Client: The target is a putative PIN family toxin from a toxin-antitoxin system of a Chloroflexota bacterium.

Target sequence: MIRAFLDANVLVSGAIRPGGKPDQVIRRAGREFEWITSEYVVAEVVDVLARRRIQRKYQAQVSAEFRAGYSARIRELAEFVEPTRTISATSRDINDDPVLAQAADGHADYLVTGDLDLLTLGEFEGIQIVTPEQFLKILDAARED

Starting minibinder: MSIEEQLLAYFLEGYVGYDARQTLQLKRAGEIELAKRYASSLAERADDNFDEFEALIASGKASDKARESFREFVEVRKLQ

Folding the sequences together gives this model.
Amino acid sequence: MIRAFLDANVLVSGAIRPGGKPDQVIRRAGREFEWITSEYVVAEVVDVLARRRIQRKYQAQVSAEFRAGYSARIRELAEFVEPTRTISATSRDINDDPVLAQAADGHADYLVTGDLDLLTLGEFEGIQIVTPEQFLKILDAARED
Amino acid sequence: MSIEEQLLAYFLEGYVGYDARQTLQLKRAGEIELAKRYASSLAERADDNFDEFEALIASGKASDKARESFREFVEVRKLQ
Repeated sequence: MIRAFLDANVLVSGAIRPGGKPDQVIRRAGREFEWITSEYVVAEVVDVLARRRIQRKYQAQVSAEFRAGYSARIRELAEFVEPTRTISATSRDINDDPVLAQAADGHADYLVTGDLDLLTLGEFEGIQIVTPEQFLKILDAARED
Repeated sequence: MSIEEQLLAYFLEGYVGYDARQTLQLKRAGEIELAKRYASSLAERADDNFDEFEALIASGKASDKARESFREFVEVRKLQ
């Protein structure tokens, strides 16, 4: 089965924009691909959803109760990677290095992200770096086989 | 702990602690300029929470992992 690591920005977008491409990817996890993640990514999601900017605009959707429930549900649905690698500066945003290392530790086939620096890299150690829209097309093609 | 305190502890342990440990490993390996870049990036993400982290630790309710992560965060802040 396809193994995909979903970046924090995908999970954040999925929480605040129901029906968007990121949300569509998340809803197909488990059935069509193995969802790979890490404590690092989920902790980042929890923090981003708590930021004042997000709370001001989306408070009813991303309450403390929602954030706790979201992280608990991710833990139920995803395989968590235990990071073993030393990170490196292979991208222009140093926060993106942990995501690459963790995707590699998880033996992901795909890293799904909206981050342009990662997308510009395109591939890391055989891991294909794709947008949510591109990943939905990959899943659709696999379904037809 | 309250839900907000649990979420704060989770951020401290999972994100802040991870980045802090990686930064300190880079420093120990002699990658000083890279370690300083990582320290600066972590500060941008987490320094606003410093007082909240400190209160969490002072409460006596925090896990050993949270305490360790906070100590490492404080150490990384010295690289700036």

Consultant: All structures and binding outcomes here are computed predictions, with no laboratory measurement behind them.

Client: What does Glu4Pro/Tyr38Arg do to the binder?

Consultant: Binder Glu4 touches target Ala64 and pairs with Arg67, while binder Tyr38 rests on target Ile87 and Ile94 and hydrogen-bonds to Asp97. Computed binding goes down sharply. No reliable pose emerges to explain why, though proline may disturb the first helix.

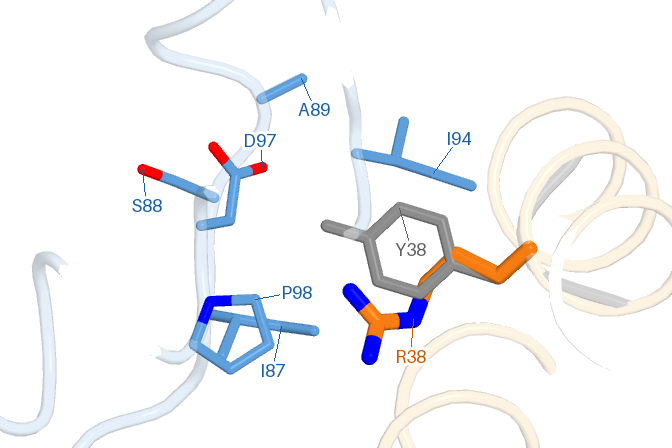
Tyr38Arg, overlaid on the earlier pose, with the old side chain gray, the new orange, and target residues including Ile87, Ile94 and Asp97 blue. Throughout, dashed lines are the polar contacts of just the one model drawn; the text goes by what most predictions agree on, which may be fewer bonds.

Client: And Tyr18Trp/Tyr38Val/Ser41Met?

Consultant: Besides Tyr38, this replaces Tyr18, which lies against target Tyr40, Pro83 and Pro98, and Ser41, which hydrogen-bonds to target Asn95. The combination is predicted to destabilize the complex greatly. The binder's placement becomes uncertain, so blame cannot be assigned.

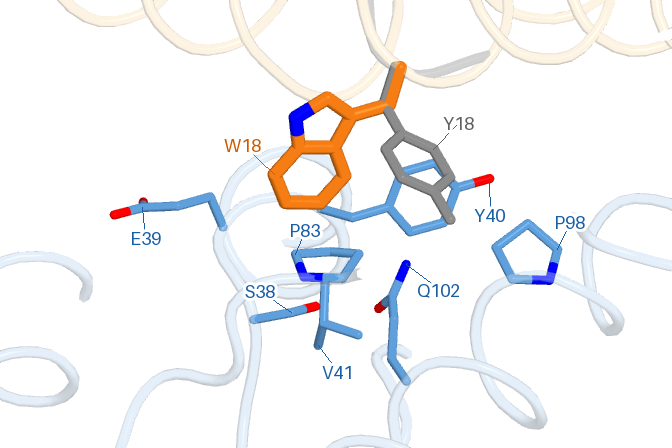
Tyr18Trp, overlaid on the earlier pose, near target Tyr40, Pro83 and Pro98.

Client: What about Tyr15Ile/Gln22Trp?

Consultant: Tyr15 contacts target Tyr40 and Glu44, and Gln22 hydrogen-bonds to the backbone of target Ile87. Computed binding again goes far down. The new contacts are unclear, but bulky tryptophan may be unable to reproduce glutamine's bond.

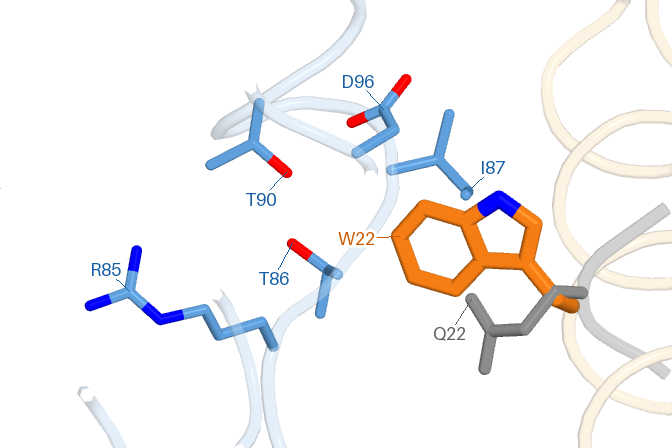
Gln22Trp beside target Arg85, Thr86 and Ile87.

Client: How does Leu7Met/Phe11Arg/Arg45His fare?

Consultant: Leu7 nestles among target Val46, Ala64, Arg67 and Ala68. Phe11 touches target Asp47, and Arg45 forms a salt bridge with target Glu44. Strong destabilization is predicted, with no dependable pose to interpret. The starting sequence remains the working design.

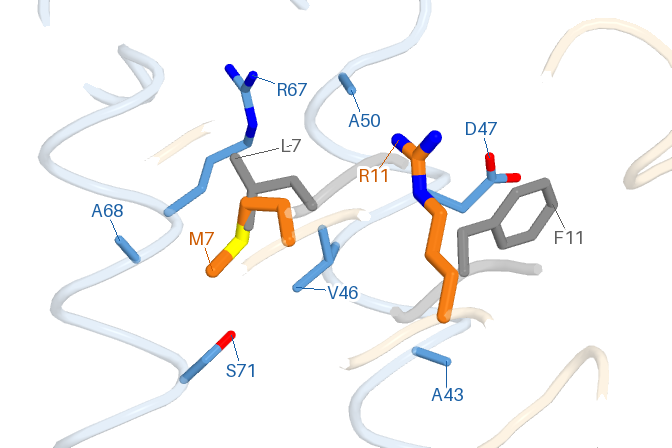
Leu7Met/Phe11Arg near target Val46, Asp47, Arg67 and Ala68.

Client: What happens with Gly14Asn/Val74Glu?

Consultant: Gly14 only grazes target Glu39, Tyr40 and Ala43, while Val74, on the third helix, makes no lasting target contact. Computed binding goes up, and both changes enter the working design. Asn14 rests against target Glu39, Glu74 stays off the interface, and binder Arg45 loses its salt bridge. Asparagine may fill a gap left by glycine, though its effect is not isolated.

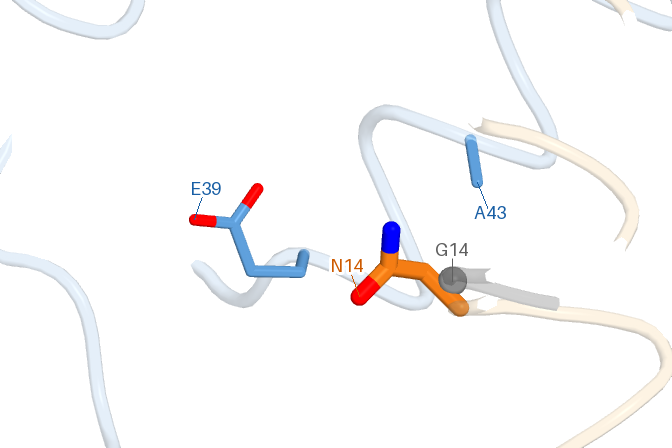
Gly14Asn beside target Glu39 and Ala43.

Client: And Tyr15Ala/Asp19Met/Leu26His?

Consultant: All lie on the first helix. Tyr15 contacts target Tyr40 and Glu44, Asp19 hydrogen-bonds to that same Tyr40, and Leu26 has no steady partner. This design is predicted to stabilize the complex and becomes the working design.

Ala15 keeps the tyrosine's partners, Met19 reaches target Tyr40, Ile87 and Pro98, and His26 touches target Thr86 and bonds to the Ile87 backbone. Binder Tyr18 and Gln22 gain hydrogen bonds to target Gln102 and the Arg85 backbone, respectively. Methionine plausibly suits this largely nonpolar patch better than charged aspartate, but the changes share the credit.

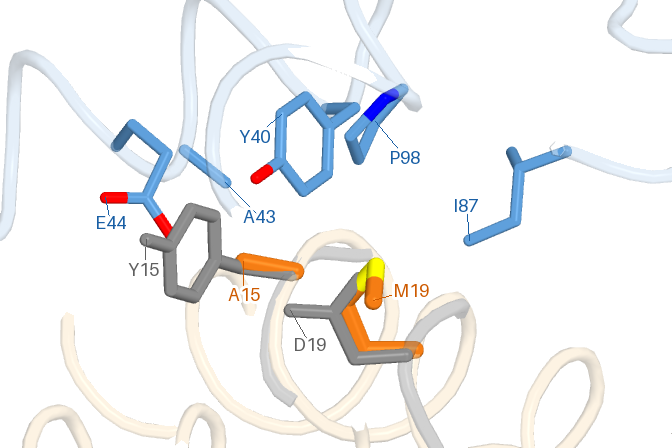
Asp19Met/Tyr15Ala with target Tyr40, Glu44, Ile87 and Pro98.

Client: What does Glu4Asp/Tyr10Arg/His26Met do?

Consultant: Tyr10 hydrogen-bonds to target Glu39 and Arg75 and covers Val42 and Ala43. Binder Glu4 pairs with target Arg67, and His26 bonds to the target backbone. Computed binding goes down. Asp4 keeps the salt bridge, but Arg10 sits near the similarly positive target Arg75, and Met26 touches target Ile87 without bonding. Repulsion and lost hydrogen bonds probably contribute.

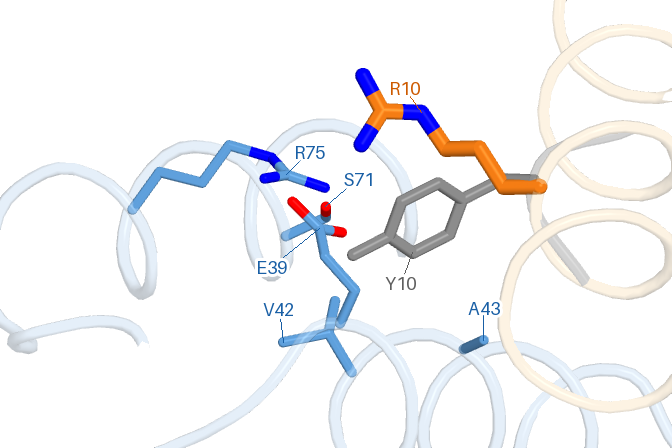
Tyr10Arg near target Glu39, Val42 and Arg75.

Client: How about Tyr38Ser/Arg45Phe?

Consultant: Tyr38 spans target Ile87, Ile94 and Asp97. In the working design, Arg45 pairs with target Glu44 again, hydrogen-bonds to Tyr40 and makes a backbone hydrogen bond with Arg51. The changes are predicted to destabilize the complex severely. Ser38 hardly reaches target Ile94, and Phe45 simply leans on target Glu44, suggesting that both nonpolar coverage and charge pairing suffer.

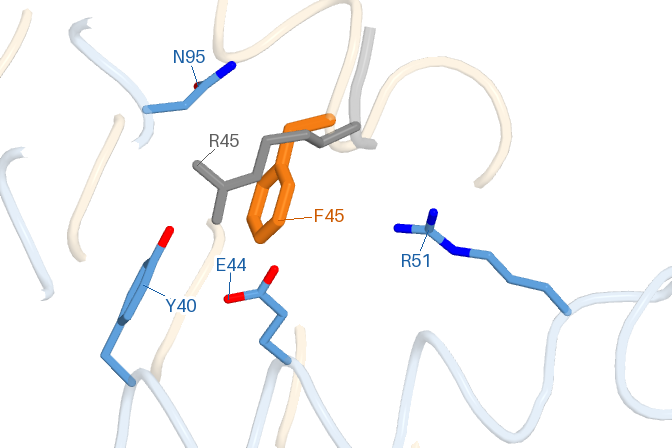
Arg45Phe with target Tyr40, Glu44 and Arg51.

Client: And Phe11Trp/Asn49Asp?

Consultant: Phe11 lies against target Asp47, which binder Asn49 just brushes. Computed binding is about level, so the working design stays. Trp11 extends onto target Ala43 and Glu44, while Asp49 has no stable contact. Binder Arg45 loses its packing with target Tyr40 and its backbone bond, perhaps offsetting the larger ring.

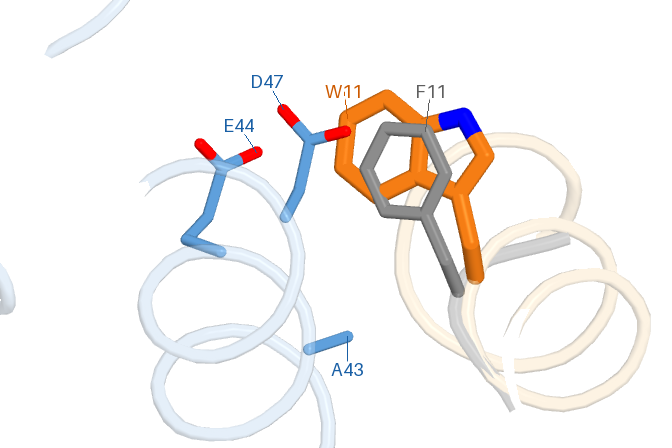
Phe11Trp beside target Ala43, Glu44 and Asp47.

Client: What comes of Ile3Val/Tyr38Lys?

Consultant: Ile3 touches target Ala64 and Glu65, and Tyr38 covers target Ile87 and Ile94 while bonding to Asp97. Computed binding goes down steeply. Val3 retains only Ala64, and Lys38 skims Ile87 without pairing with Asp97. Nearby binder Arg37 and Ser41 also lose contacts, so the ring may help seat the second helix.

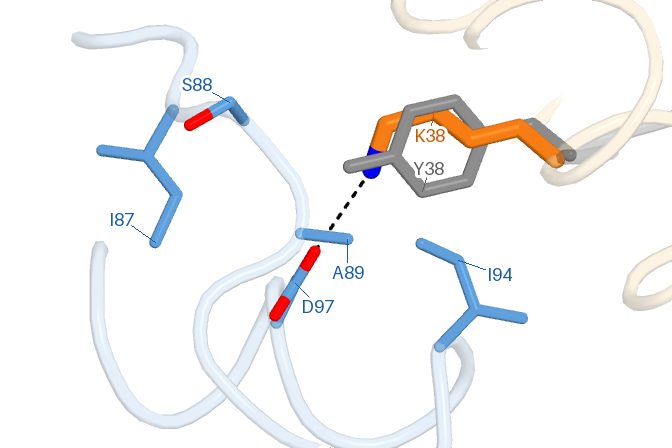
Tyr38Lys near target Ile87, Ile94 and Asp97.

Client: What about Asn14Gly/Ala15Tyr?

Consultant: This restores the starting residues where Asn14 meets target Glu39 and Ala15 meets target Tyr40 and Glu44. A large destabilization is predicted. Gly14 makes little contact, Tyr15 keeps only Tyr40, and binder Glu4 and Tyr10 lose their bonds to target Arg67 and Glu39. Asn14 and Ala15 together may let the first helix sit better.

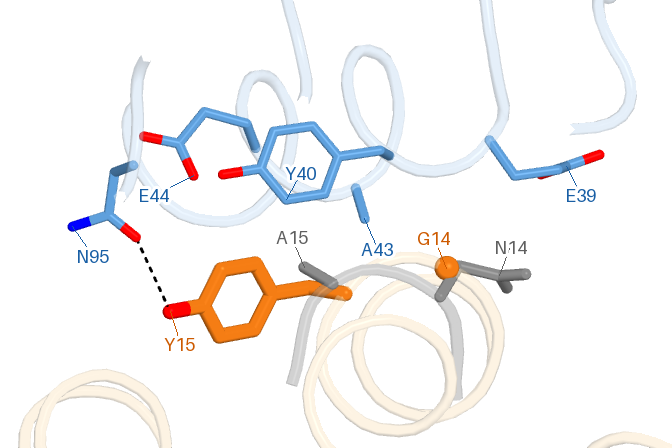
Ala15Tyr/Asn14Gly with target Glu39, Tyr40, Ala43 and Glu44.

Client: And Leu7Val/Met19Ser/Arg37Ala?

Consultant: Leu7 occupies the patch around target Val46, Met19 bridges target Tyr40, Ile87 and Pro98, and Arg37 lies on target Ile94. Computed binding goes down heavily, leaving no trustworthy pose. Every replacement is smaller, so lost packing is a reasonable guess.

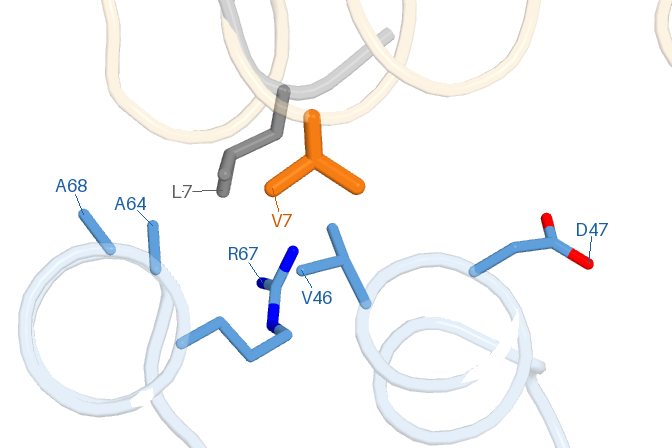
Leu7Val, overlaid on the earlier pose, near target Val46, Ala64, Arg67 and Ala68.

Client: How does Phe11Ile/Arg45Met do?

Consultant: Phe11 contacts target Asp47, and Arg45 engages target Tyr40, Glu44 and Arg51. The pair is predicted to destabilize the complex greatly. Methionine cannot form a salt bridge, but the pose is too uncertain to establish that as the cause.

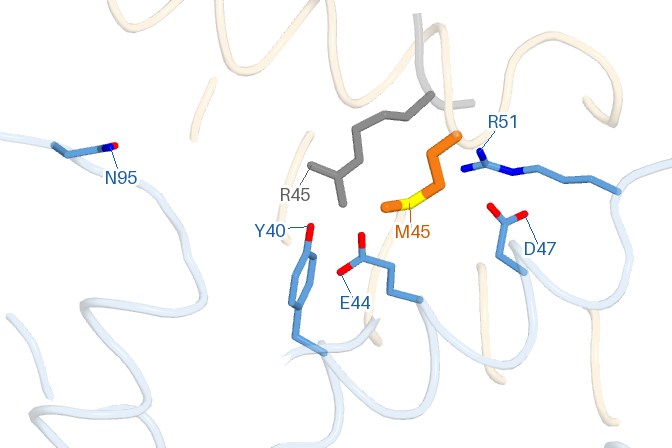
Arg45Met near target Tyr40, Glu44 and Arg51.

Client: What of Asn14Ser/Gln25Tyr/Arg37Met?

Consultant: Asn14 touches target Glu39, Gln25 hydrogen-bonds to target Thr86, and Arg37 meets target Ile94. Computed binding goes far down. With the binder not reliably placed, contacts offer no explanation.

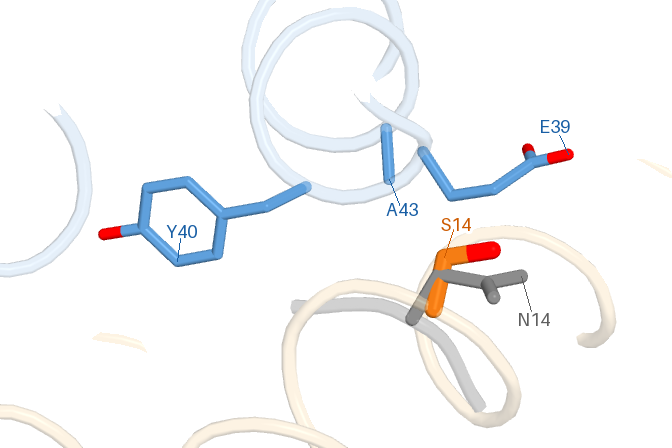
Asn14Ser beside target Glu39, Tyr40 and Ala43.

Client: And Gln22Leu/Leu34Tyr/Arg45Val?

Consultant: Gln22 bonds to the target backbone at Arg85 and Ile87. Binder Leu34 grazes target Ala89 and Ile94, and Arg45 holds its polar network around target Glu44. The prediction is a much less stable complex. Tyr34 settles against Ala89, but Leu22 and Val45 scarcely reach the target. These nonpolar side chains cannot replace the lost bonds, which probably outweighs the added packing.

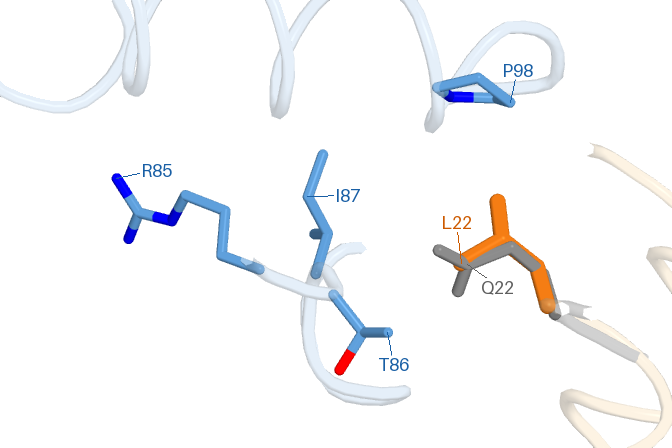
Gln22Leu with target Arg85, Thr86 and Ile87.

Client: What happens with Gln25Ala/Tyr38Arg/Ser41Asn?

Consultant: The old residues hydrogen-bond to target Thr86, Asp97 and Asn95, respectively. Computed binding goes down. Arg38 keeps contact with target Ile87 and Ile94, pairs with Asp97 and bonds to the Ser88 backbone. However, binder Ala25 loses touch, and Asn41 meets target Asn95 without a hydrogen bond. Arginine may partly substitute for tyrosine while the other losses take a toll.

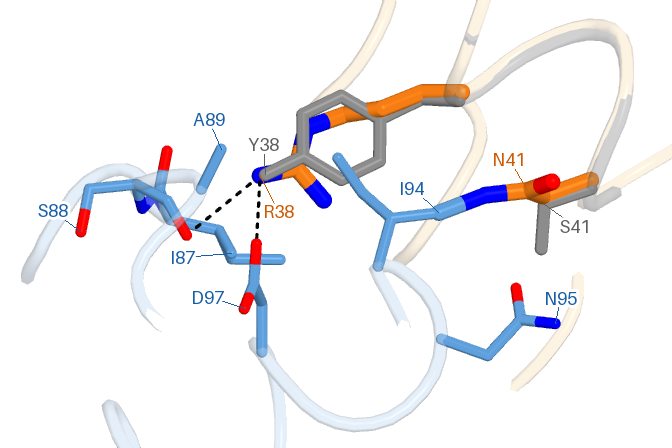
Tyr38Arg/Ser41Asn near target Ile87, Ser88, Ile94, Asn95 and Asp97.

Client: How about Ile3Thr/Ile57Leu?

Consultant: Ile3 touches target Ala64 and Glu65, while Ile57 has no persistent target contact. Computed binding is essentially unchanged, and neither change is kept. Thr3 retains Ala64 and Leu57 stays off the interface, suggesting some tolerance at both positions.

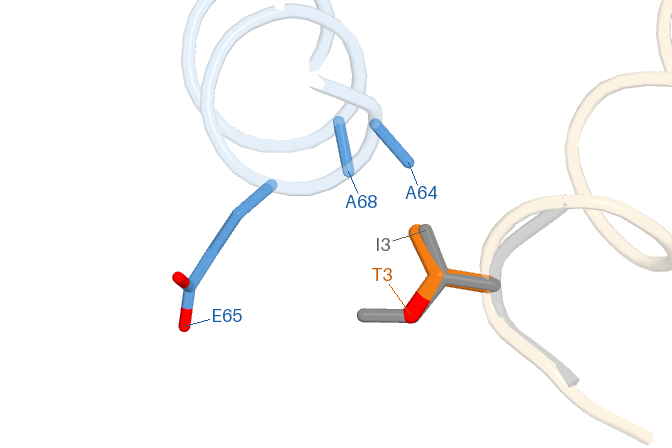
Ile3Thr beside target Ala64, Glu65 and Ala68.

Client: Which design is best overall?

Consultant: The working design carrying Gly14Asn/Tyr15Ala/Asp19Met/Leu26His/Val74Glu. Its computed binding is far above that of the start, and its interface is predicted with confidence.

Final sequence: MSIEEQLLAYFLENAVGYMARQTLQHKRAGEIELAKRYASSLAERADDNFDEFEALIASGKASDKARESFREFEEVRKLQ

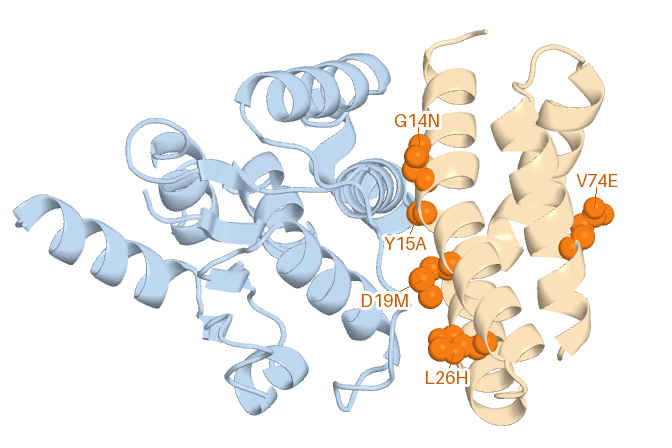
The final complex, with the target pale blue, the binder pale orange, and side chains that differ from the start as orange spheres.

Client: So what does this target want from a binder?

Consultant: The predictions favor nonpolar packing bordered by hydrogen bonds, supplied by the first two helices. Since changes always come in groups, each individual preference is an inference.

On the first helix, they favor Leu7 against the target's Val46 patch, Tyr10 between target Glu39 and Arg75, and an aromatic ring at position 11. Asn14 with a small Ala15 is preferred over glycine with tyrosine. Tyr18 and Met19 cover target Tyr40 and Pro98, while polar Gln22, Gln25 and His26 bond to the target loop from Arg85 to Ile87.

On the second helix, they favor Arg37 and Tyr38 against target Ile94, with the tyrosine also bonding to Asp97, along with Ser41 at target Asn95 and positive Arg45 facing target Glu44.

They argue against positive charge near target Arg75, shorter side chains at the main packing sites, and nonpolar replacements for binder Gln22 or Arg45.